# A nanobody against a PTS lactose/cellobiose IIA subunit

The target is subunit IIA of a PTS lactose/cellobiose transporter from the Terrabacteria group. Its site is a helical surface with both hydrophobic and polar side chains.

Target sequence: MADQAGSVEELANPPYEAVSFQIISFAGTAKSCYLEAIECAKRGEDPNELIEQGDEAFRAASEAHHQALQMEAQGTLGCGLLLIHAETILISAETIKGLLPTIVELAER

Starting nanobody: QVQLVESGGGLVQPGGSLRLSCAASGFKLSIFPMTWVRQAPGKGPEWIATILHEDFALYDDSTKGRFTISRDNAKNTLYLQMTSLKPEDTALYYCAKMTLKNIDPWGTDFPYRGPGTQVTVSS

Backbone model:
């Protein structure tokens, strides 16, 4: 009886949900920045500010990913579909980032 | 230079509907997660909903099914459609932009928020 309040609160917002949503939020922001940078290039506008914003968001996503790795190594992070989805968005953003110079060059033709 | 301005609040009877708007300037609203929060007098802030990229939205259980978060990227405007309003929904409603620092989607402490729009639900 005395322990139930702490246990219930821990179940309502588990650590892997929080870190998973942080990765989704930051990686999604990076991806959105990069996609908008491509649209700027297609319109003949300068994409550099958006690329810089995307890189900042990608660094934040990478830091959250690193936190998740440390939590797993310490045994304090479980794995579920939400975290897997977060990691797929991170990889998607990373892939677009790597292709970005080529895509921007092609869009400016 | 980030600015958020809410509108659409007012006095409404229980069971009624309102649509709140949050006009954003100084950034593209589509790039960042956006959040609605409410605060009743003398109470702490209460998270309502966060819209992540495109169609992915999260809702607090108490308003789920009654409130819908959305955005119109062309108008750079965030919306909260509220239906089946109850007296306990009476509060100051404000929108917030997430930053890239350590703020999770469920948080209520946002440095970039608007002044809010009052919603009052009473008979």
């Amino acid at each position: 009886m005395a322990d139930q309040a702490g246990s219930v609160e821990e179940l309502a917002n588990p650590p892997y949900e929080a870190v998973s949503f942080q990765i989704i939020s930051f990686a999604g922001t990076a991806k959105s920045c990069y996609l908008e940078a491509i649209e700027c290039a297609k319109r003949g506008e300068d994409p550099n500010e958006l690329i810089e914003q995307g890189d900042e968001a990608f660094r934040a996503a990478s830091e959250a990913h690193h936190q998740a790795l440390q939590m797993e190594a310490q045994g304090t992070l479980g794995c579920g579909l939400l975290l897997i989805h977060a990691e797929t968005i991170l990889i998607s953003a990373e892939t677009i980032k790597g292709l970005l110079p080529t895509i921007v060059e092609l869009a400016e033709r | 230079q980030v600015q958020l301005v809410e509108s659409g609040g007012g006095l409404v009877q229980p069971g009624g509907s309102l649509r709140l708007s949050c006009a954003a300037s100084g950034f593209k609203l589509s790039i960042f997660p956006m959040t609605w929060v409410r605060q009743a007098p003398g109470k702490g802030p209460e998270w309502i909903a966060t819209i992540l990229h495109e169609d992915f939205a999260l809702y607090d259980d108490s308003t789920k099914g009654r409130f819908t978060i959305s955005r119109d990227n062309a108008k750079n405007t965030l919306y909260l459609q509220m239906t089946s309003l109850k007296p306990e929904d009476t509060a100051l409603y404000y929108c917030a932009k997430m930053t890239l620092k350590n703020i999770d989607p469920w948080g209520t402490d946002f440095p970039y928020r608007g002044p809010g729009t009052q919603v009052t639900v009473s008979s």

Numbering is sequential along each chain and follows no antibody scheme. Every structure and binding outcome here is computed rather than measured.

At the start, the nanobody's CDR1 loop lies by target Ser25, Thr29 and Glu36, while CDR2 and CDR3 both reach target Phe21. Each mutant is built on and compared with the parent sequence, meaning the best design so far.

## 1. Position 31

Is the mutant with tyrosine in place of Ile31 worse at binding than the parent sequence?

Yes, it is predicted to be far worse. In CDR1, Ile31 only grazes target Thr29, Ser32 and Cys33. The mutant cannot be placed reliably, so crowding by the ring is only a possible explanation.

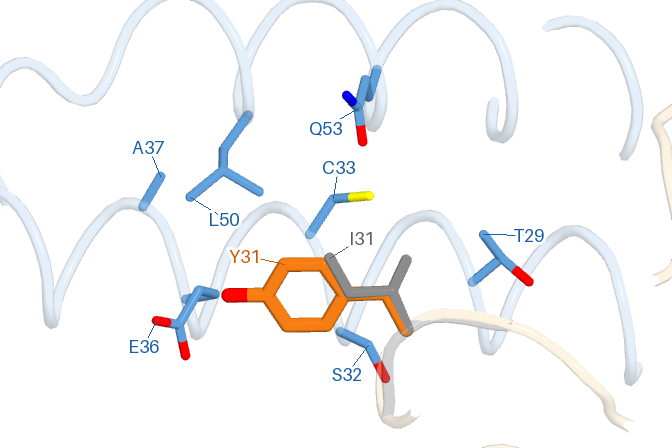
Tyrosine (orange) in place of Ile31 (gray), overlaid on the parent's pose, with target residues including Thr29, Ser32 and Cys33 in blue. The close-ups each come from a single predicted structure, whose polar contacts are dashed; a bond that most other predictions lack is treated as absent in the text.

## 2. Positions 31 and 100

Is a mutant with glutamine in place of Ile31 and isoleucine in place of Leu100 going to bind worse?

Yes, much worse in the prediction. The parent's Leu100, in CDR3, rests against target Glu56 and Ala57. No dependable pose emerges, and the effects of polarity at 31 and altered branching at 100 cannot be separated.

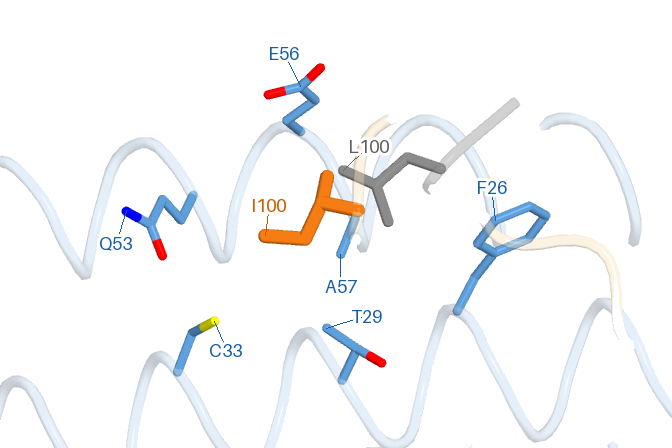
Isoleucine in place of Leu100, with target Phe26, Glu56 and Ala57.

## 3. Position 31

Would histidine in place of Ile31 disrupt binding?

Yes, modelled binding is severely disrupted. The mutant's placement is uncertain, but as with tyrosine, a polar ring may fit poorly beside target Ser32 and Cys33.

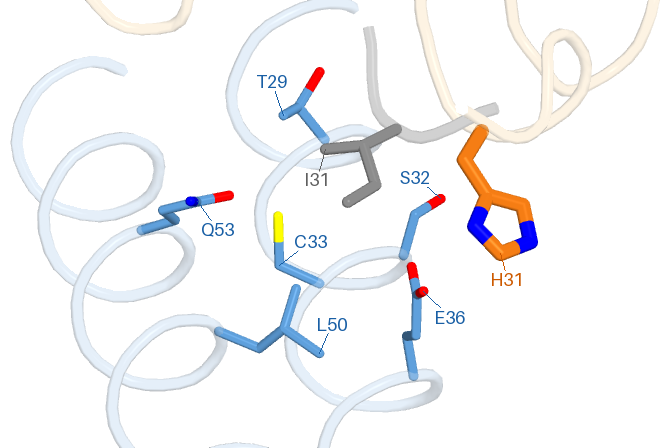
Histidine in place of Ile31, with target Thr29, Ser32 and Cys33.

## 4. Position 33

Is complex formation favoured or disfavoured by leucine in place of Pro33?

Disfavoured, according to the prediction. This CDR1 proline sits against target Ser25, and its rigid ring may help shape the loop. The mutant gives no trustworthy pose to check that idea.

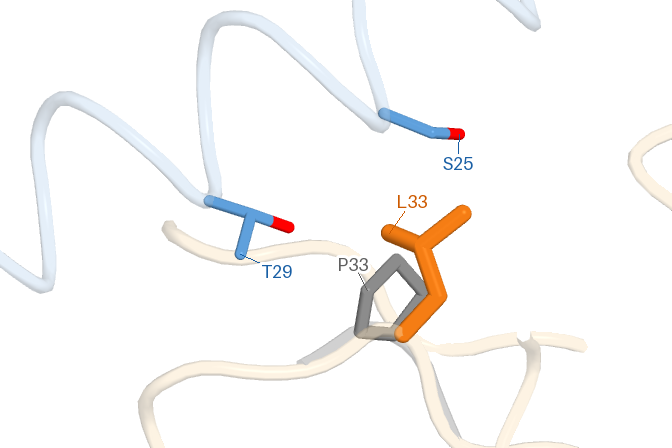
Leucine in place of Pro33, overlaid on the parent's pose, with target Ser25 and Thr29.

## 5. Position 31

Is the mutant with alanine in place of Ile31 a poorer binder than the parent sequence?

Yes, it is expected to be poorer. Its pose is unresolved, though a methyl group is plausibly too short to keep even isoleucine's light contact with target Thr29, Ser32 and Cys33.

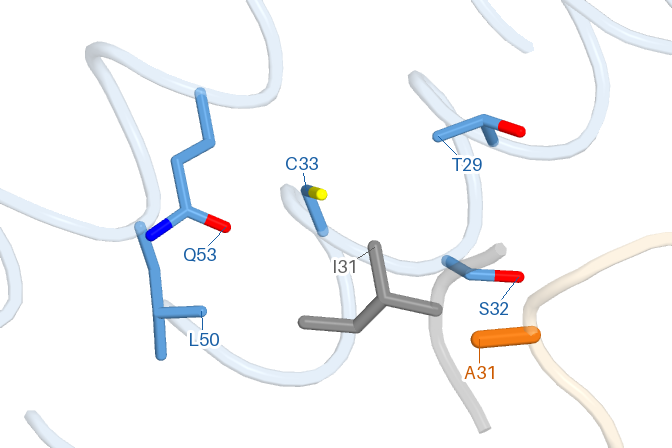
Alanine in place of Ile31, with target Thr29, Ser32 and Cys33.

## 6. Position 31

Is the nanobody going to bind worse with valine in place of Ile31?

No, it is predicted to bind about equally. Valine settles against target Ser32 and Cys33, which isoleucine only brushes. Both are branched and hydrophobic, apparently what this spot suits. The starting design remains the parent sequence.

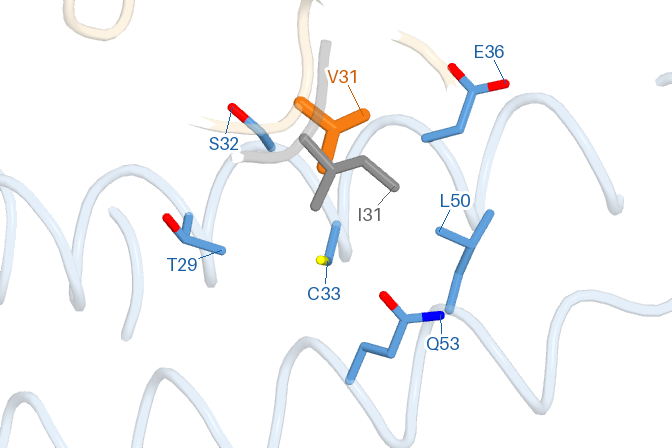
Valine in place of Ile31, with target Ser32 and Cys33.

## 7. Positions 33 and 56

Would leucine in place of Pro33, together with valine in place of Phe56, disrupt binding?

Yes, computed binding is weaker. Leu33 keeps proline's contact with target Ser25 and adds target Phe21. In CDR2, however, Phe56 lies against that same Phe21, whereas Val56 makes no lasting contact. This loss may contribute, but Leu33 is also unfavourable alone.

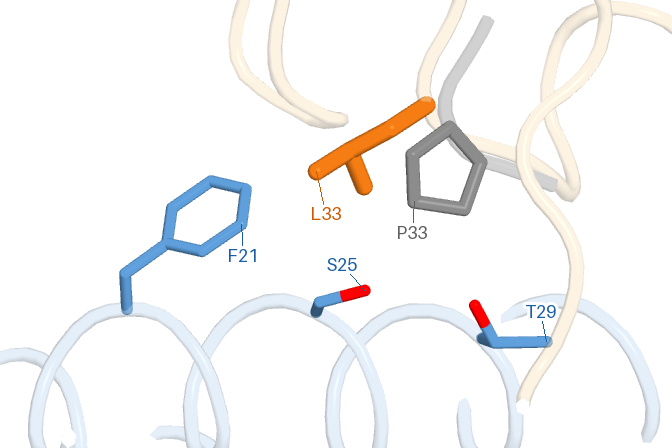
Leucine in place of Pro33, with target Phe21, Ser25 and Thr29.

## 8. Position 105

Is complex formation favoured or disfavoured by valine in place of Pro105?

Favoured in the model, so Val105 joins the parent sequence. Both residues at this CDR3 position lean on target Phe21, and binder Trp106 loses its contact with target Asn13. These contacts do not explain the gain; removing proline may let the loop relax.

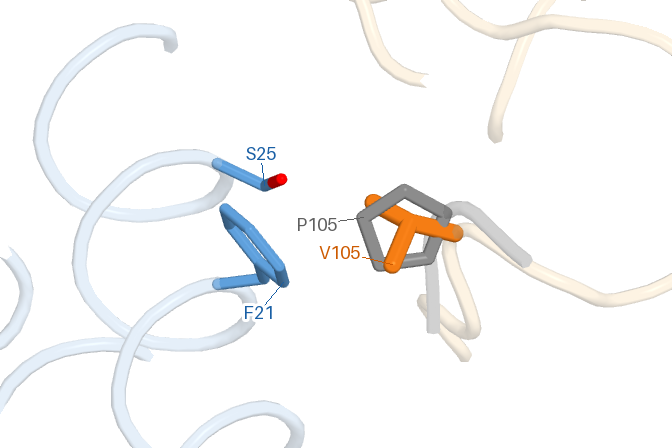
Valine in place of Pro105, with target Phe21 and Ser25.

## 9. Position 56

Is the mutant with isoleucine in place of Phe56 worse at binding than the parent sequence?

No, it is predicted to be equivalent, and Phe56 stays. The ring meets target Phe21 and Leu82, while isoleucine merely skims target His85. In possible compensation, binder Leu52 gains contact with target Phe21, and binder Glu54 hydrogen-bonds to target His85.

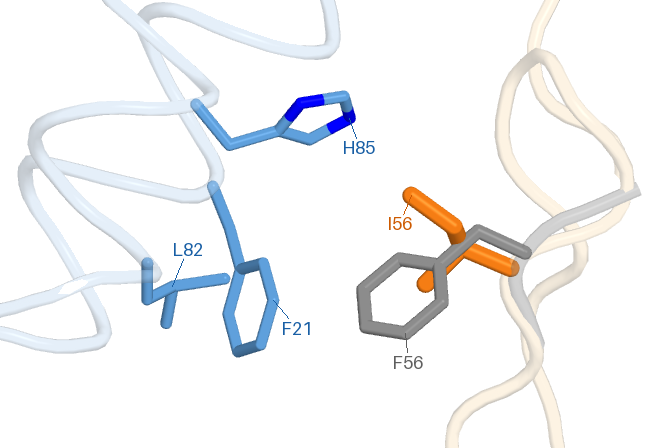
Isoleucine in place of Phe56, with target Phe21, Leu82 and His85.

## 10. Positions 52 and 108

Is a mutant with isoleucine in place of Leu52 and valine in place of Thr108 going to bind worse?

No, it is expected to bind better, and both changes carry forward. In CDR2, Ile52 fits against target Phe21, Ile24 and Ser25, which leucine hardly reaches. Binder Ile31 gains a backbone hydrogen bond to target Thr29, binder Glu54 a hydrogen bond to target His85, and binder His53 a contact with target Ile24, although binder Val105 leaves target Phe21.

Position 108, in CDR3, has no steady target contact either way. Isoleucine's branching therefore seems the likelier cause, but neither change is tested alone.

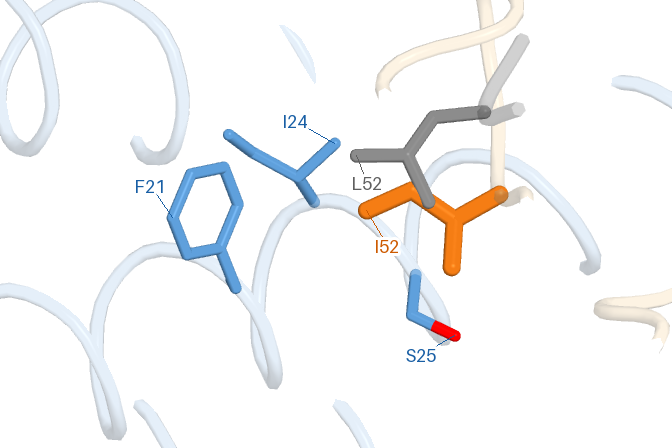
Isoleucine in place of Leu52, with target Phe21, Ile24 and Ser25.

## 11. Position 54

Would histidine in place of Glu54 disrupt binding?

Yes, predicted binding falls sharply. This CDR2 position trades its hydrogen bond to target His85 for contact with target Ile89, and binder His53 slips off target Ile24. A carboxylate is probably the better partner for the target's histidine.

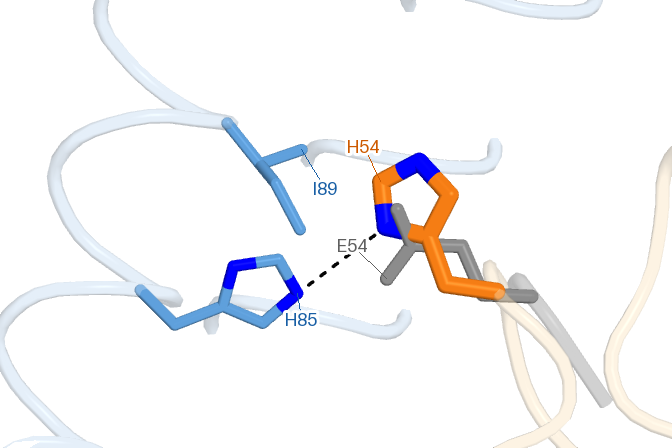
Histidine in place of Glu54, with target His85 and Ile89.

## 12. Position 103

Is complex formation favoured or disfavoured by histidine in place of Ile103?

Strongly favoured in the prediction, and His103 enters the parent sequence. In CDR3, isoleucine rests on target Phe26, whereas histidine lightly touches target Glu56, Arg59, Ala60 and Glu63. That largely charged patch may suit a polar side chain.

The benefit may also be indirect. Binder Ile31 and Phe32 gain contact with target Cys33, and Phe32 with target Gln53, while binder Leu100 and Trp106 release target Gln53 and Ala18, respectively.

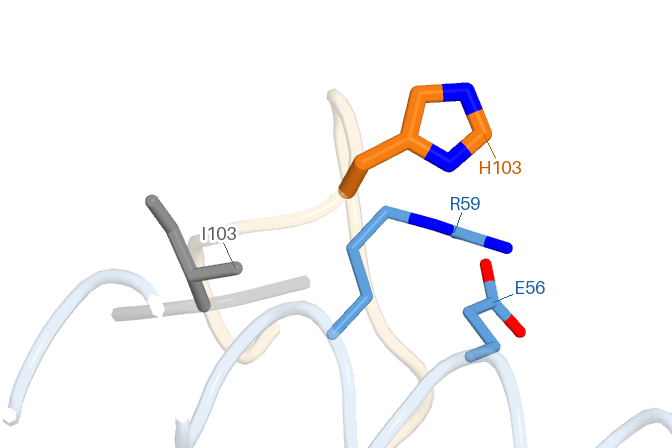
Histidine in place of Ile103, with the earlier binder overlaid on the mutant's pose beside target Glu56 and Arg59.

## 13. Positions 31 and 33

Is the mutant with tyrosine in place of Ile31 and alanine in place of Pro33 worse at binding than the parent sequence?

Yes, it is computed to be far worse. Tyr31 keeps isoleucine's contacts with target Ser32 and Glu36 and hydrogen-bonds to the latter, but loses target Cys33. Ala33, like proline, makes only faint contact. The pose shifts, and binder Lys28, Phe32 and Leu100 lose packing against target Glu36, Gln53 and Ala60, respectively. Tyrosine's earlier result suggests its bulk is a problem, though alanine may contribute.

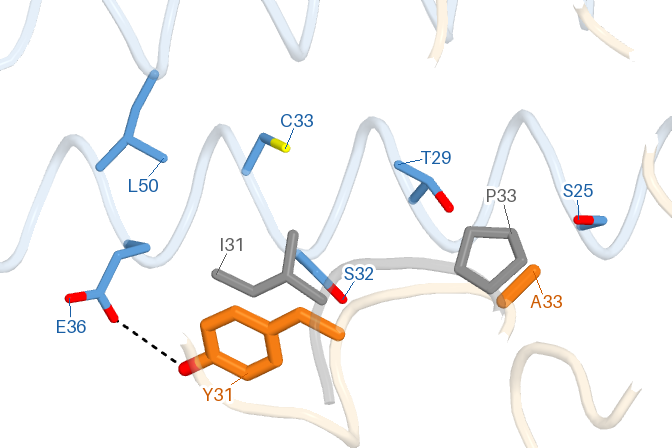
Tyrosine in place of Ile31 and alanine in place of Pro33, with target Ser25, Thr29, Ser32, Cys33 and Glu36.

## 14. Position 56

Is the nanobody going to bind worse with glutamate in place of Phe56?

Yes, far worse in the model. Phe56 now covers target Phe21, Ile24, Leu82 and His85. Glutamate keeps only His85, adding a hydrogen bond to it. The nanobody moves, and its Phe32 and Ile52 lose contacts. New ones through its His53 and Trp106 apparently cannot make up for uncovering a hydrophobic patch.

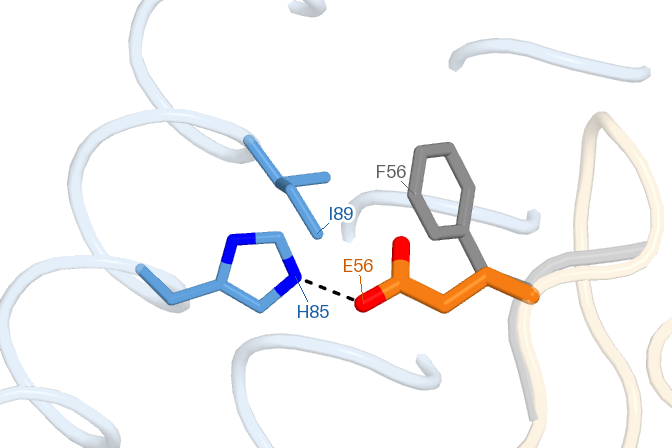
Glutamate in place of Phe56, with the parent overlaid on the mutant's pose beside target His85 and Ile89.

## 15. Positions 56 and 100

Would leucine in place of Phe56, together with valine in place of Leu100, disrupt binding?

Yes, binding is predicted to weaken. Leu56 keeps target Phe21 and Ile24 but misses Leu82 and His85. Val100 keeps target Phe26, Glu56 and Ala57 but misses Ala60, and the pose shifts. Both side chains may be too small, though their effects cannot be told apart.

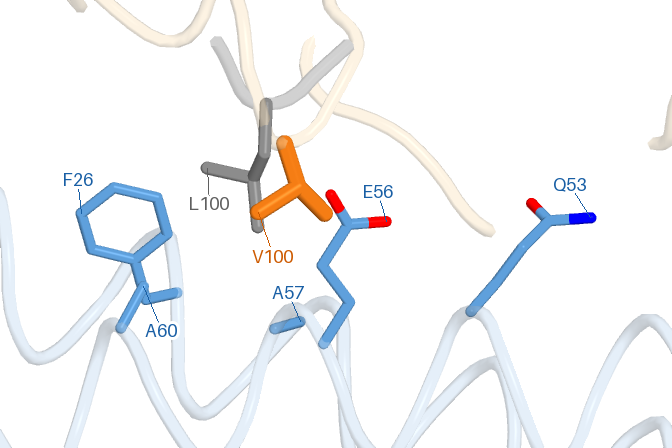
Valine in place of Leu100, with target Phe26, Glu56, Ala57 and Ala60.

## 16. Positions 52 and 106

Is complex formation favoured or disfavoured by leucine in place of Ile52 and tyrosine in place of Trp106?

Heavily disfavoured, as modelled. In CDR3, Trp106 hydrogen-bonds to target Ser25 and lies across Ser25, Phe26 and Thr29. Tyr106 meets only target Phe21, as does Leu52, which gives up target Ile24 and Ser25. The nanobody repositions and its Ile31 and Phe32 lose target Cys33. Either change could be responsible.

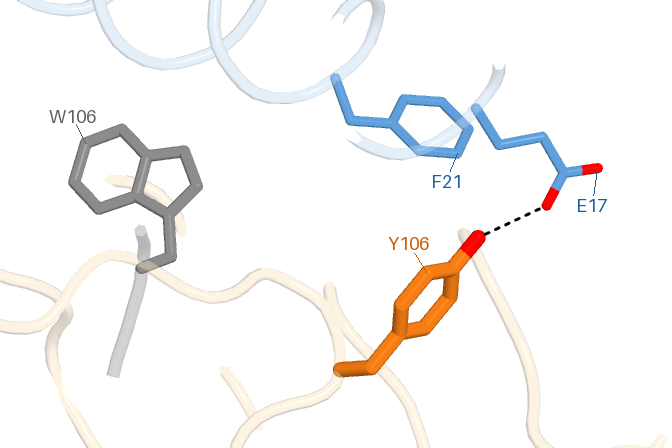
Tyrosine in place of Trp106, with the parent overlaid on the mutant's pose beside target Glu17 and Phe21.

## 17. Position 106

Is the mutant with phenylalanine in place of Trp106 worse at binding than the parent sequence?

Yes, it is predicted to be much worse. Phenylalanine contacts target Ala18 instead of Ser25, Phe26 and Thr29, and binder Leu100 loses target Ala60. Tryptophan's broader ring and hydrogen-bonding NH probably supply what phenylalanine cannot.

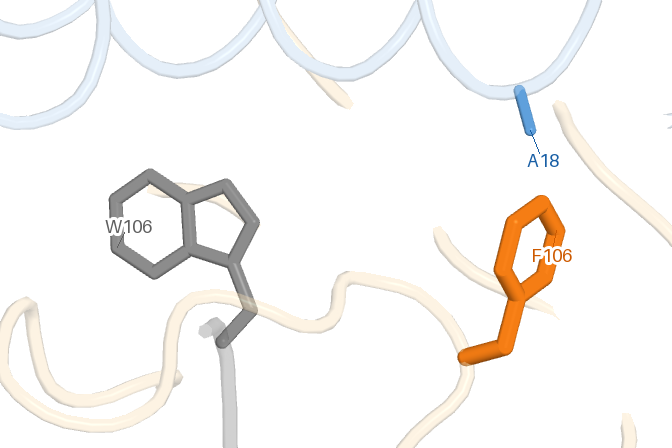
Phenylalanine in place of Trp106, with the parent overlaid on the mutant's pose beside target Ala18.

## What does this target want from a binder?

The best design has isoleucine in place of Leu52, histidine in place of Ile103, valine in place of Pro105 and valine in place of Thr108. It is predicted to bind far better than the start, with a confidently modelled interface.

Final sequence: QVQLVESGGGLVQPGGSLRLSCAASGFKLSIFPMTWVRQAPGKGPEWIATIIHEDFALYDDSTKGRFTISRDNAKNTLYLQMTSLKPEDTALYYCAKMTLKNHDVWGVDFPYRGPGTQVTVSS

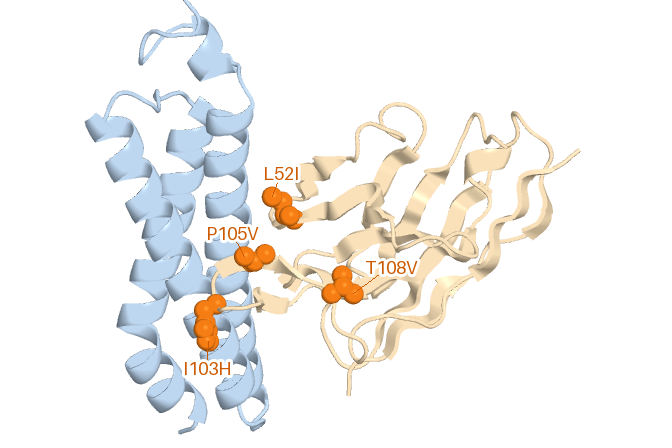
The whole final complex, with the target pale blue, the binder pale orange and side chains that differ from the start as orange spheres.

The predictions favour hydrophobic cover for target Phe21 and Ile24, supplied by binder Ile52 and Phe56, with binder Leu58 also on Phe21. Alongside, they favour a hydrogen-bonding glutamate at binder position 54 for target His85.

In CDR3, they favour tryptophan at 106 over target Ser25, Phe26 and Thr29, histidine at 103 near the charged patch, and valine over proline at 105. Binder Leu100 spans target Phe26, Glu56, Ala57 and Ala60, though it is never changed alone. In CDR1, they favour isoleucine or valine at 31 and proline at 33, while the untested Lys28 forms a salt bridge with target Glu36.

The binder changes they disfavour include polar rings or alanine at 31, leucine at 33, histidine at 54, glutamate at 56 and smaller aromatics at 106. In these models, a new hydrogen bond does not rescue a mutant that loses the surrounding packing.